Side-chain replacements in a minibinder against an Enterococcus DUF2187 protein

The starting design is a helical minibinder of 94 residues, modelled against a DUF2187 domain-containing protein from an unclassified Enterococcus. The target sequence may represent one domain of that protein.

Target: MANTYGFKAPQPSQSGGAFSIGQSIQFSFRGETHQGLIENMLENTAVIRIVESPSKAMINFKTVVRYTELDS

Starting design: NDEEEAAQEGLPPLSPEMMLQAVLTAKLVFEDHPGAVGIIRSEVDQLSNYRLSKRQRRIRRVFKRAVDAVENGQAKRFVRLINRAIRMAERLVQ

Predicted structure:
């Protein structure tokens, strides 16, 4: 895969240095705690897929969370 | 109507909060990396995995138009449309 040109542009910031693709993380959404897997990392946000949730409908939902909101 | 619900058979319902989160996610991704159009597209495409109300289908239409805009390099149009979709989704939550 040739990602050496414009494709490598997004690298995680300092806040993202503690995280990696495939990592399981915990985050809050509307007062409930969810577990997600990081699928992609942008400069300031992690793209995650929810794998555990109090709400069954949230399972497999994709969202992003800022790295600073994952800091626990 | 069983036919409409059968067309979405087995699909979990999309809550108003999840619709709002999806449109907010698209905006956040754009703000972080405007070139991440594939990620932005995947946010709207995932909605086909959920059962949508009539109001949510209307929001999805606006959301799709926003995604089309960003894919065509129309950043100002994306921002207008995604903000409209966000406002519509906020009304569902409230």
């Amino acid at each position: 895969m040739a990602n050496t040109y414009g494709f490598k542009a997004p690298q995680p910031s300092q806040s993202g240095g503690a995280f990696s693709i495939g990592q399981s993380i915990q985050f809050s959404f509307r007062g409930e705690t969810h577990q997600g897997l990081i699928e992609n990392m942008l400069e300031n946000t992690a793209v995650i897929r929810i794998v555990e949730s109090p709400s069954k409908a949230m399972i497999n939902f994709k969202t992003v969370v800022r790295y600073t909101e994952l800091d626990s | 109507n069983d036919e409409e619900e059968a067309a979405q058979e087995g699909l979990p319902p999309l809550s108003p909060e999840m619709m709002l989160q999806a449109v907010l996610t698209a905006k956040l991704v754009f703000e972080d990396h405007p070139g991440a159009v594939g990620i932005i597209r995947s946010e709207v495409d995932q909605l086909s995995n959920y059962r949508l109300s009539k109001r949510q289908r209307r929001i999805r239409r606006v959301f799709k138009r926003a995604v089309d805009a960003v894919e065509n390099g129309q950043a100002k149009r994306f921002v207008r449309l995604i903000n409209r979709a966000i406002r519509m989704a906020e009304r569902l939550v409230q």

The binder's second helix lies across the target's strands, with binder M18, Q21, T25, L28 and V29 spanning a surface that includes target F29, F61, T63, V64 and L42. Further along this helix, binder D32 meets target residues 42 to 45. The third helix places binder I39 against target V47 and binder Q46 against target F61 and K62, while binder Y50, in a loop, reaches target A57 and F61. All structures and binding effects described here are model predictions, and experiments might show something different. Each trial is made on the best design so far and compared with it.

1. Replacing Q with E at position 21 leaves predicted binding about the same. In the binder's second helix, the glutamate still packs against target F29 and F61 and hydrogen-bonds to target T63, as the glutamine does. The similar shapes of the side chains probably account for this, and the added charge brings no evident benefit. The starting design is retained.

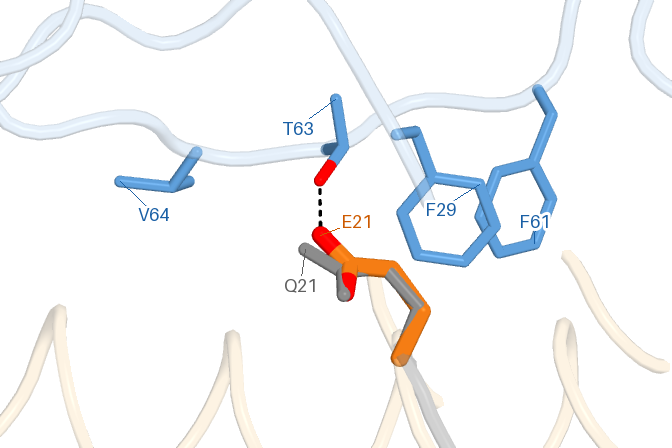
Q to E at binder position 21, near target F29, F61, T63 and V64, with the old side chain in gray, the new one in orange and target residues in blue. In every panel, a dashed line is a polar contact in that particular model; only those that persist from model to model count as bonds in the text.

2. With L to Y at position 20, predicted affinity is essentially unchanged. The leucine, also in the second helix, only grazes target R30, and the tyrosine finds no lasting contact. The position appears peripheral in this pose, and the replacement is not kept.

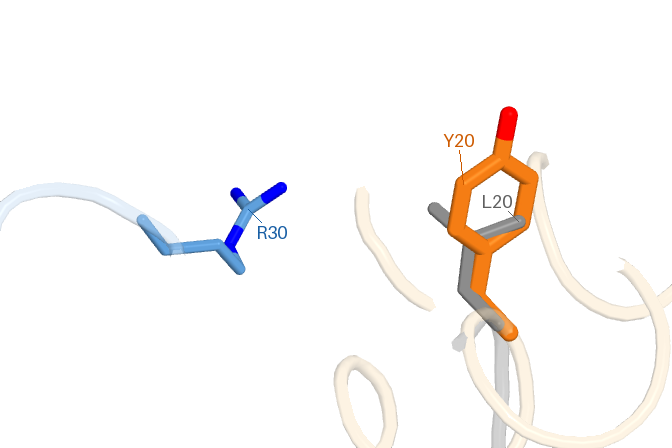
L to Y at binder position 20, shown with target R30.

3. Together, L to N at position 14 and Y to S at position 50 give a far poorer predicted binder. Both sit in binder loops. L14 brushes target F61, while Y50 packs on that ring and hydrogen-bonds to the backbone of target A57. Smaller polar residues would plausibly strip cover from F61, but the variant has no reliable pose and the effects cannot be separated. Both are discarded.

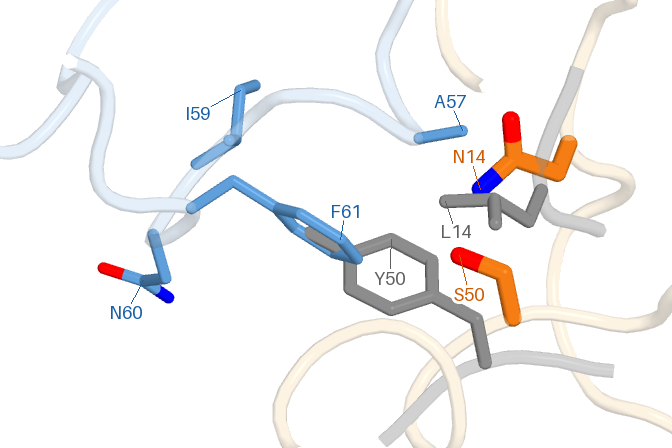
Y to S at binder position 50 and L to N at position 14, with target A57, I59, N60 and F61.

4. For D to N at position 32, predicted binding is much weaker. The aspartate hydrogen-bonds to the side chains and backbone of target N44 and T45, although it lies close to the like charge of target E43. Asparagine removes that repulsion but turns an accepting oxygen into a donating amide nitrogen, which probably fits the site badly. The model cannot place this variant with confidence, and D32 stays.

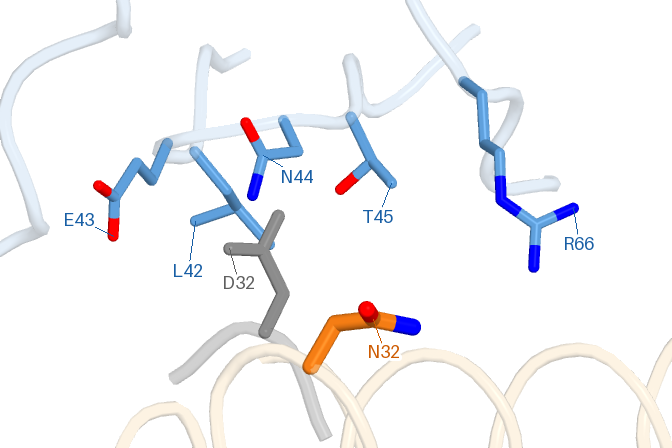
D to N at binder position 32, with target L42, E43, N44, T45 and R66.

5. The replacement of Y with A at position 50 is expected to reduce affinity sharply. A methyl group can reproduce neither the tyrosine's packing on target F61 nor its hydrogen bond to the backbone of target A57, and no dependable pose emerges. Losing this side chain is thus enough to disrupt the modelled complex, even with binder L14 intact. The alanine is rejected.

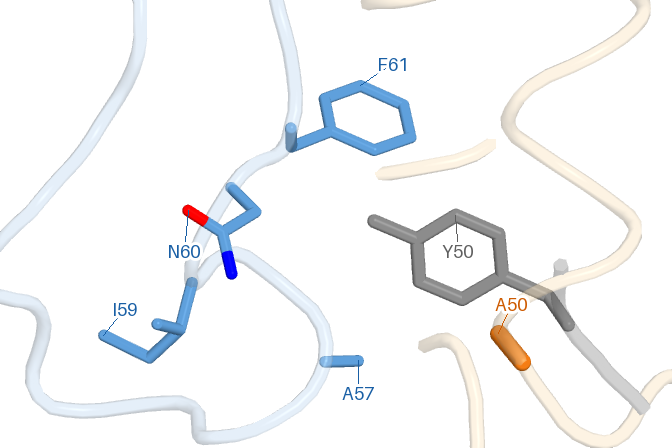
Y to A at binder position 50, with target A57, I59, N60 and F61.

6. When Y becomes F at position 50, the modelled interface deteriorates greatly. The ring still packs on target F61, but the hydrogen bond to the backbone of target A57 is gone. Because only the hydroxyl is removed, the result suggests that this position needs a hydrogen-bond donor and that aromatic packing alone is insufficient. Tyrosine is retained.

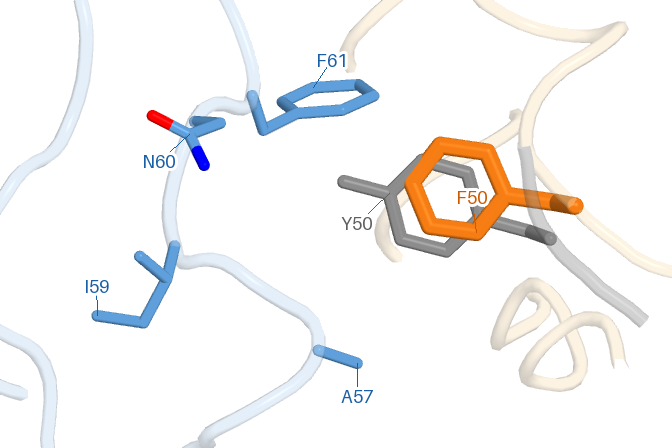
Y to F at binder position 50, with target A57, I59, N60 and F61.

7. Combining L to F at position 14 with E to K at position 31 lowers predicted affinity. The phenylalanine packs on target F61, which the leucine only brushes. Position 31, in the binder's second helix, has no stable target contact as either residue. These contacts do not explain the decline, and neither replacement can be singled out. The pair is dropped.

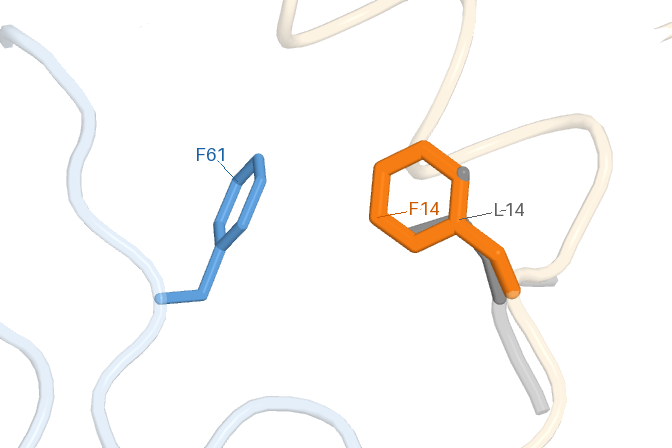
L to F at binder position 14, beside target F61.

8. H to N at position 33 makes little difference to predicted binding. The histidine, in the loop after the binder's second helix, rests on target P10, whereas the smaller asparagine makes only glancing contact with target P10 and L42. The ring's packing seems to contribute little. The starting design remains the best design so far.

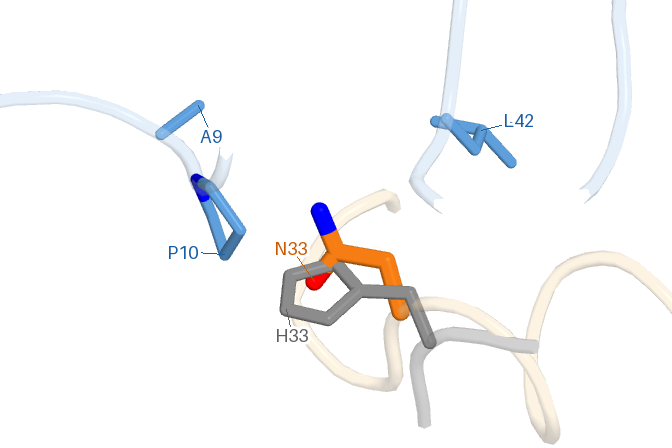
H to N at binder position 33, with target A9, P10 and L42.

9. With L to K at position 14 and Y to R at position 50, predicted affinity is far lower. Both replacements put flexible, positively charged side chains where the binder meets the nonpolar ring of target F61. Arginine can donate hydrogen bonds but may be a poor match for the shape of tyrosine. With no trustworthy pose and no test of either replacement alone, the cause is uncertain. Neither is kept.

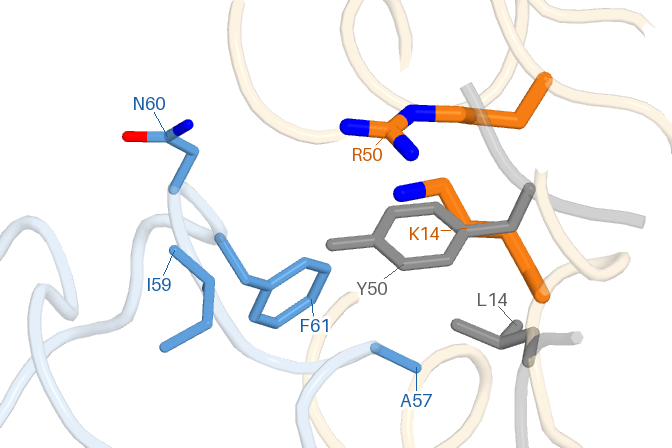
Y to R at binder position 50 and L to K at position 14, with target A57, I59, N60 and F61.

10. Changing I to A at position 39 yields a much poorer predicted binder. The isoleucine extends from the third helix to pack on target V47, a contact that alanine does not maintain. Binder D32 also loses its packing on target L42, and a new hydrogen bond from binder S42 to target K62 does not compensate. Nonpolar bulk here probably helps seat the binder, and I39 stays.

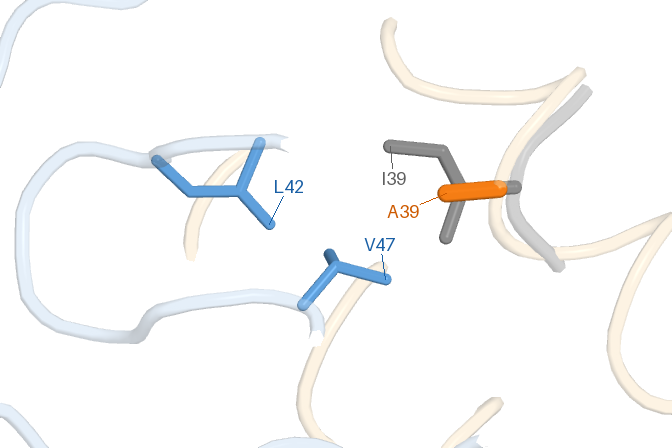
I to A at binder position 39, with target L42 and V47.

11. The modelled interface improves with E to L at position 43. The glutamate, in the binder's third helix, has only marginal contact with target K62 and T63. Leucine packs against K62, and binder S42 gains a hydrogen bond to the same lysine. Although an acid might seem the natural partner for lysine, nonpolar contact with its long hydrocarbon stem appears more useful here. This variant becomes the best design so far.

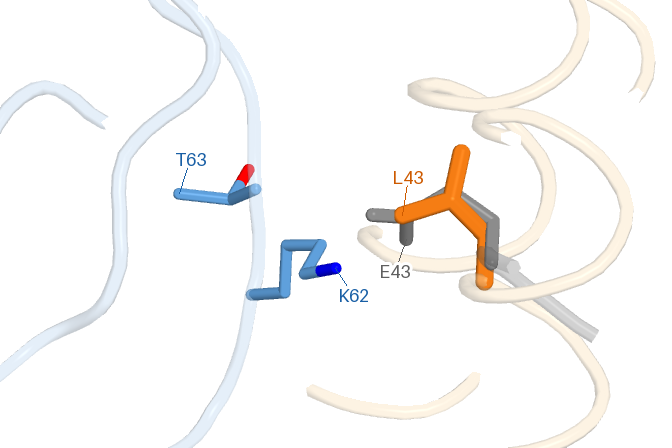
E to L at binder position 43, with target K62 and T63.

12. D to N at position 32, now made alongside binder L43, again weakens predicted binding severely. The asparagine loses the hydrogen bonds to target N44 and T45 and merely skims target R66. The bond from binder S42 to target K62 and the packing of binder Y50 on target A57 also disappear. Such distant losses suggest that the carboxylate helps hold the whole binder in register. D32 is retained.

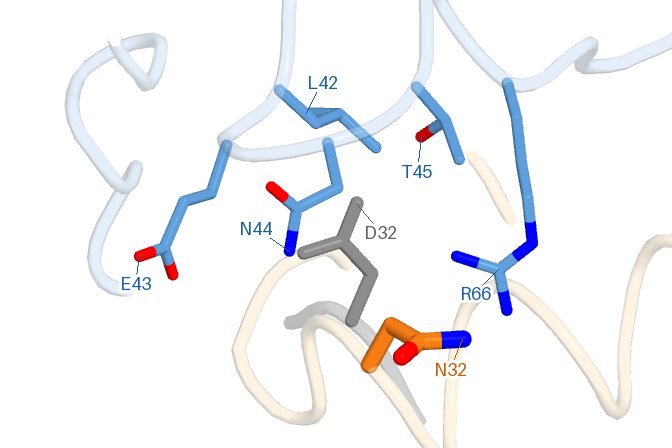
D to N at binder position 32 in the L43 design, with target L42, E43, N44, T45 and R66.

13. Predicted binding is stronger with E to S at position 17 and T to S at position 25. Both lie in the second helix. Binder S17 touches target F29 as well as the R30 contacted by the glutamate. Binder S25 keeps the threonine's hydrogen bond to target T63 and adds one to the backbone of target V64, while binder L43 gains packing on V64. Smaller side chains may let the helix settle closer, though their separate contributions are unknown. Both are carried forward.

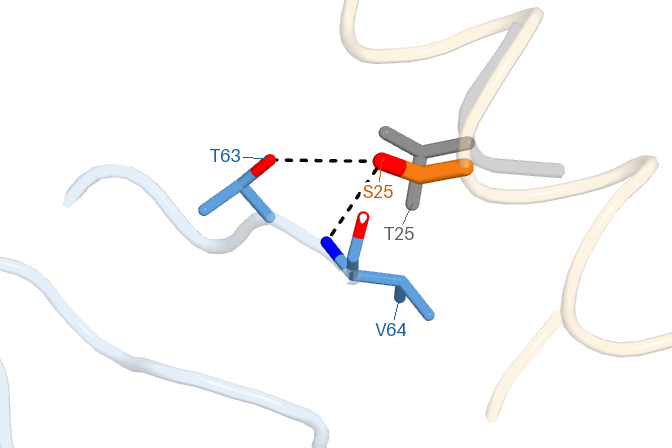
T to S at binder position 25, with target T63 and V64.

14. Q to M at position 21 is expected to enhance affinity. Methionine gives up the glutamine's hydrogen bond to target T63 but packs against target F29, I50, M58, F61 and T63. Binder L14 and A22 gain packing on target F61, and binder L20 on target F29, while binder S17 loses target R30 and binder I39 loses target N40. A flexible nonpolar chain probably fills this largely hydrophobic pocket better than glutamine or glutamate. The M21 variant is now the best design so far.

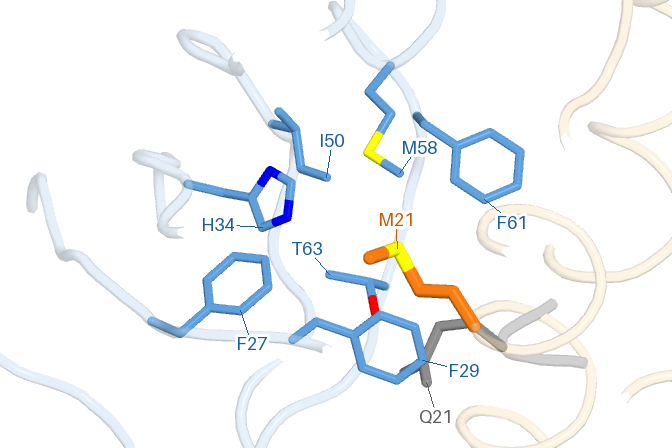
Q to M at binder position 21, with target F27, F29, H34, I50, M58, F61 and T63.

15. Pairing L to Y at position 20 with G to E at position 38 leaves predicted affinity roughly level. The tyrosine keeps the leucine's contact with target F29 and extends to target R30, which also gains a hydrogen bond to the backbone of binder V93. The glutamate, in the third helix, grazes target F7, where glycine has no steady partner. These additions bring no evident net gain, and neither replacement is adopted.

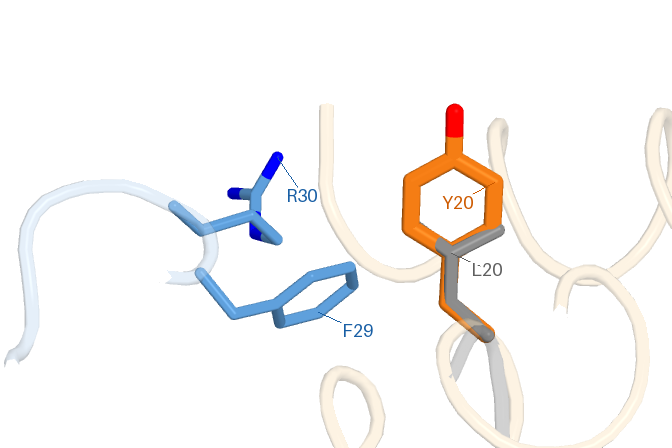
L to Y at binder position 20, with target F29 and R30.

16. The modelled interface is about as good after E to G at position 3. Neither residue makes a persistent target contact from this site in the binder's first helix. Glycine tends to destabilize helices, but any such effect seems to matter little to the interface. The replacement is not kept.

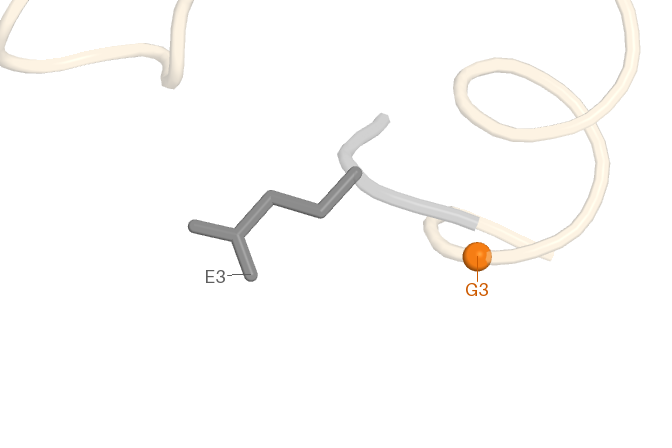
E to G at binder position 3, with the old binder laid onto the new pose and no target residue close enough to be drawn.

17. H to N at position 33 together with Y to W at position 50 gives a comparable predicted binder. Position 33 now has no stable target contact before or after replacement. Tryptophan preserves the hydrogen bond to the backbone of target A57 and the packing on target F61, and also touches target N60. Its indole NH presumably stands in for the tyrosine hydroxyl, supplying the donor that phenylalanine lacks. The best design so far is unchanged.

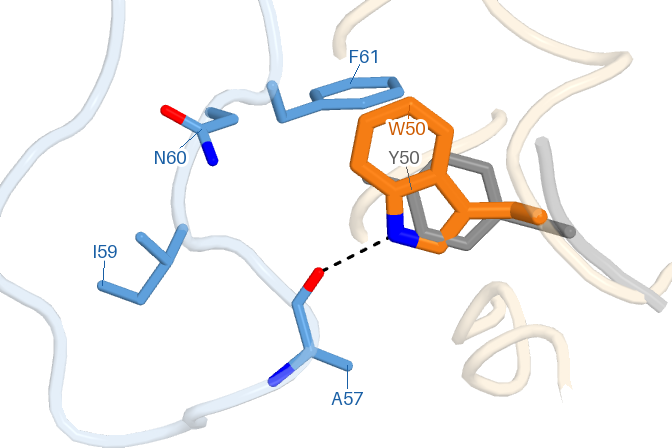
Y to W at binder position 50, with target A57, I59, N60 and F61.

18. On its own, E to K at position 31 has no appreciable effect on predicted binding. The glutamate only skirts target R66, and the lysine brings a like charge near it without evident cost. This hints that the phenylalanine at position 14 is behind the decline in trial 7, although the parent designs differ. Binder E31 stays.

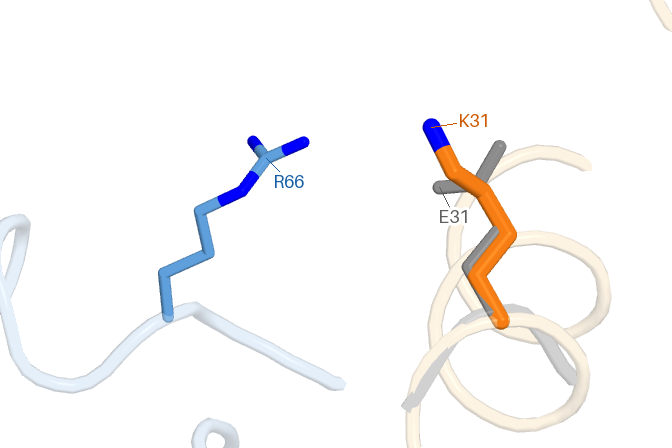
E to K at binder position 31, beside target R66.

19. Predicted affinity holds about steady for A to G at position 22. The alanine, in the second helix, packs on target F61, and glycine leaves only a faint contact. The methyl group is probably dispensable because larger binder side chains also cover that ring. The replacement is not adopted.

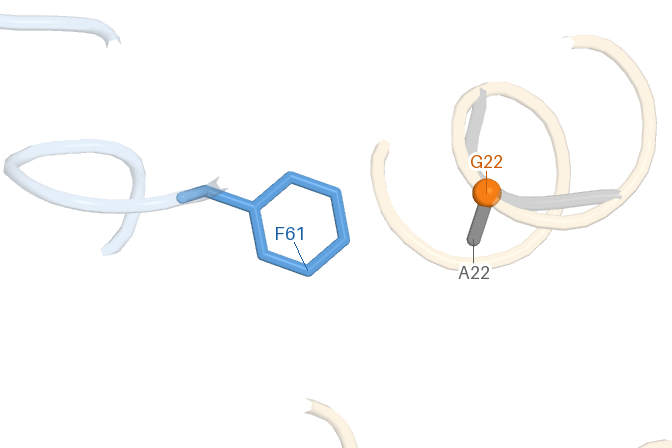
A to G at binder position 22, beside target F61.

The best design overall comes from trial 14 and carries E to S at position 17, Q to M at position 21, T to S at position 25 and E to L at position 43. Its predicted binding is much stronger than that of the starting design, and its interface is modelled with confidence.

Final design: NDEEEAAQEGLPPLSPSMMLMAVLSAKLVFEDHPGAVGIIRSLVDQLSNYRLSKRQRRIRRVFKRAVDAVENGQAKRFVRLINRAIRMAERLVQ

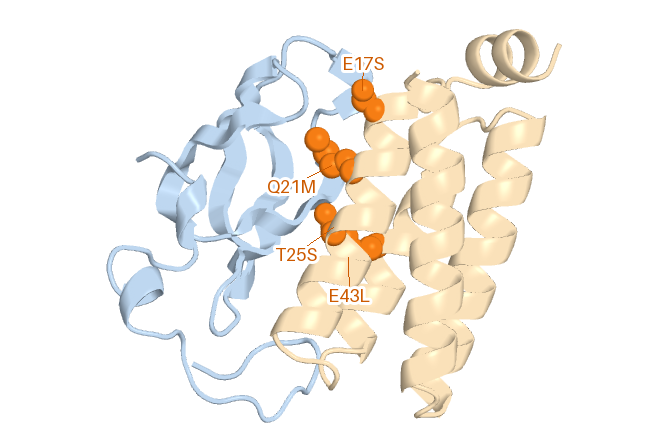
The whole final complex, with the target in pale blue, the binder in pale orange and the side chains that differ from the start as orange spheres.

Against this target, the predictions favor a nonpolar center flanked by specific hydrogen bonds. At binder position 21, methionine suits the pocket around target F29, I50, M58 and F61, with binder M18 packing alongside. Position 39 calls for nonpolar bulk against target V47, and position 43 does better with leucine than glutamate against target K62. Serines at positions 17 and 25 are favored as a pair, with S25 bonding to target T63 and the V64 backbone. On the flanks, position 32 needs aspartate rather than asparagine to engage target N44 and T45. Position 50 needs an aromatic hydrogen-bond donor, tyrosine or apparently tryptophan, to cover target F61 and reach the A57 backbone.

The replacements tried at binder positions 3, 20, 22, 31, 33 and 38 offer no predicted gain, and every variant altered at position 14 fares worse, though none isolates that position. Above all, the predictions argue against neutralizing binder D32, shrinking I39 to alanine, or removing the ring or its donor group at position 50.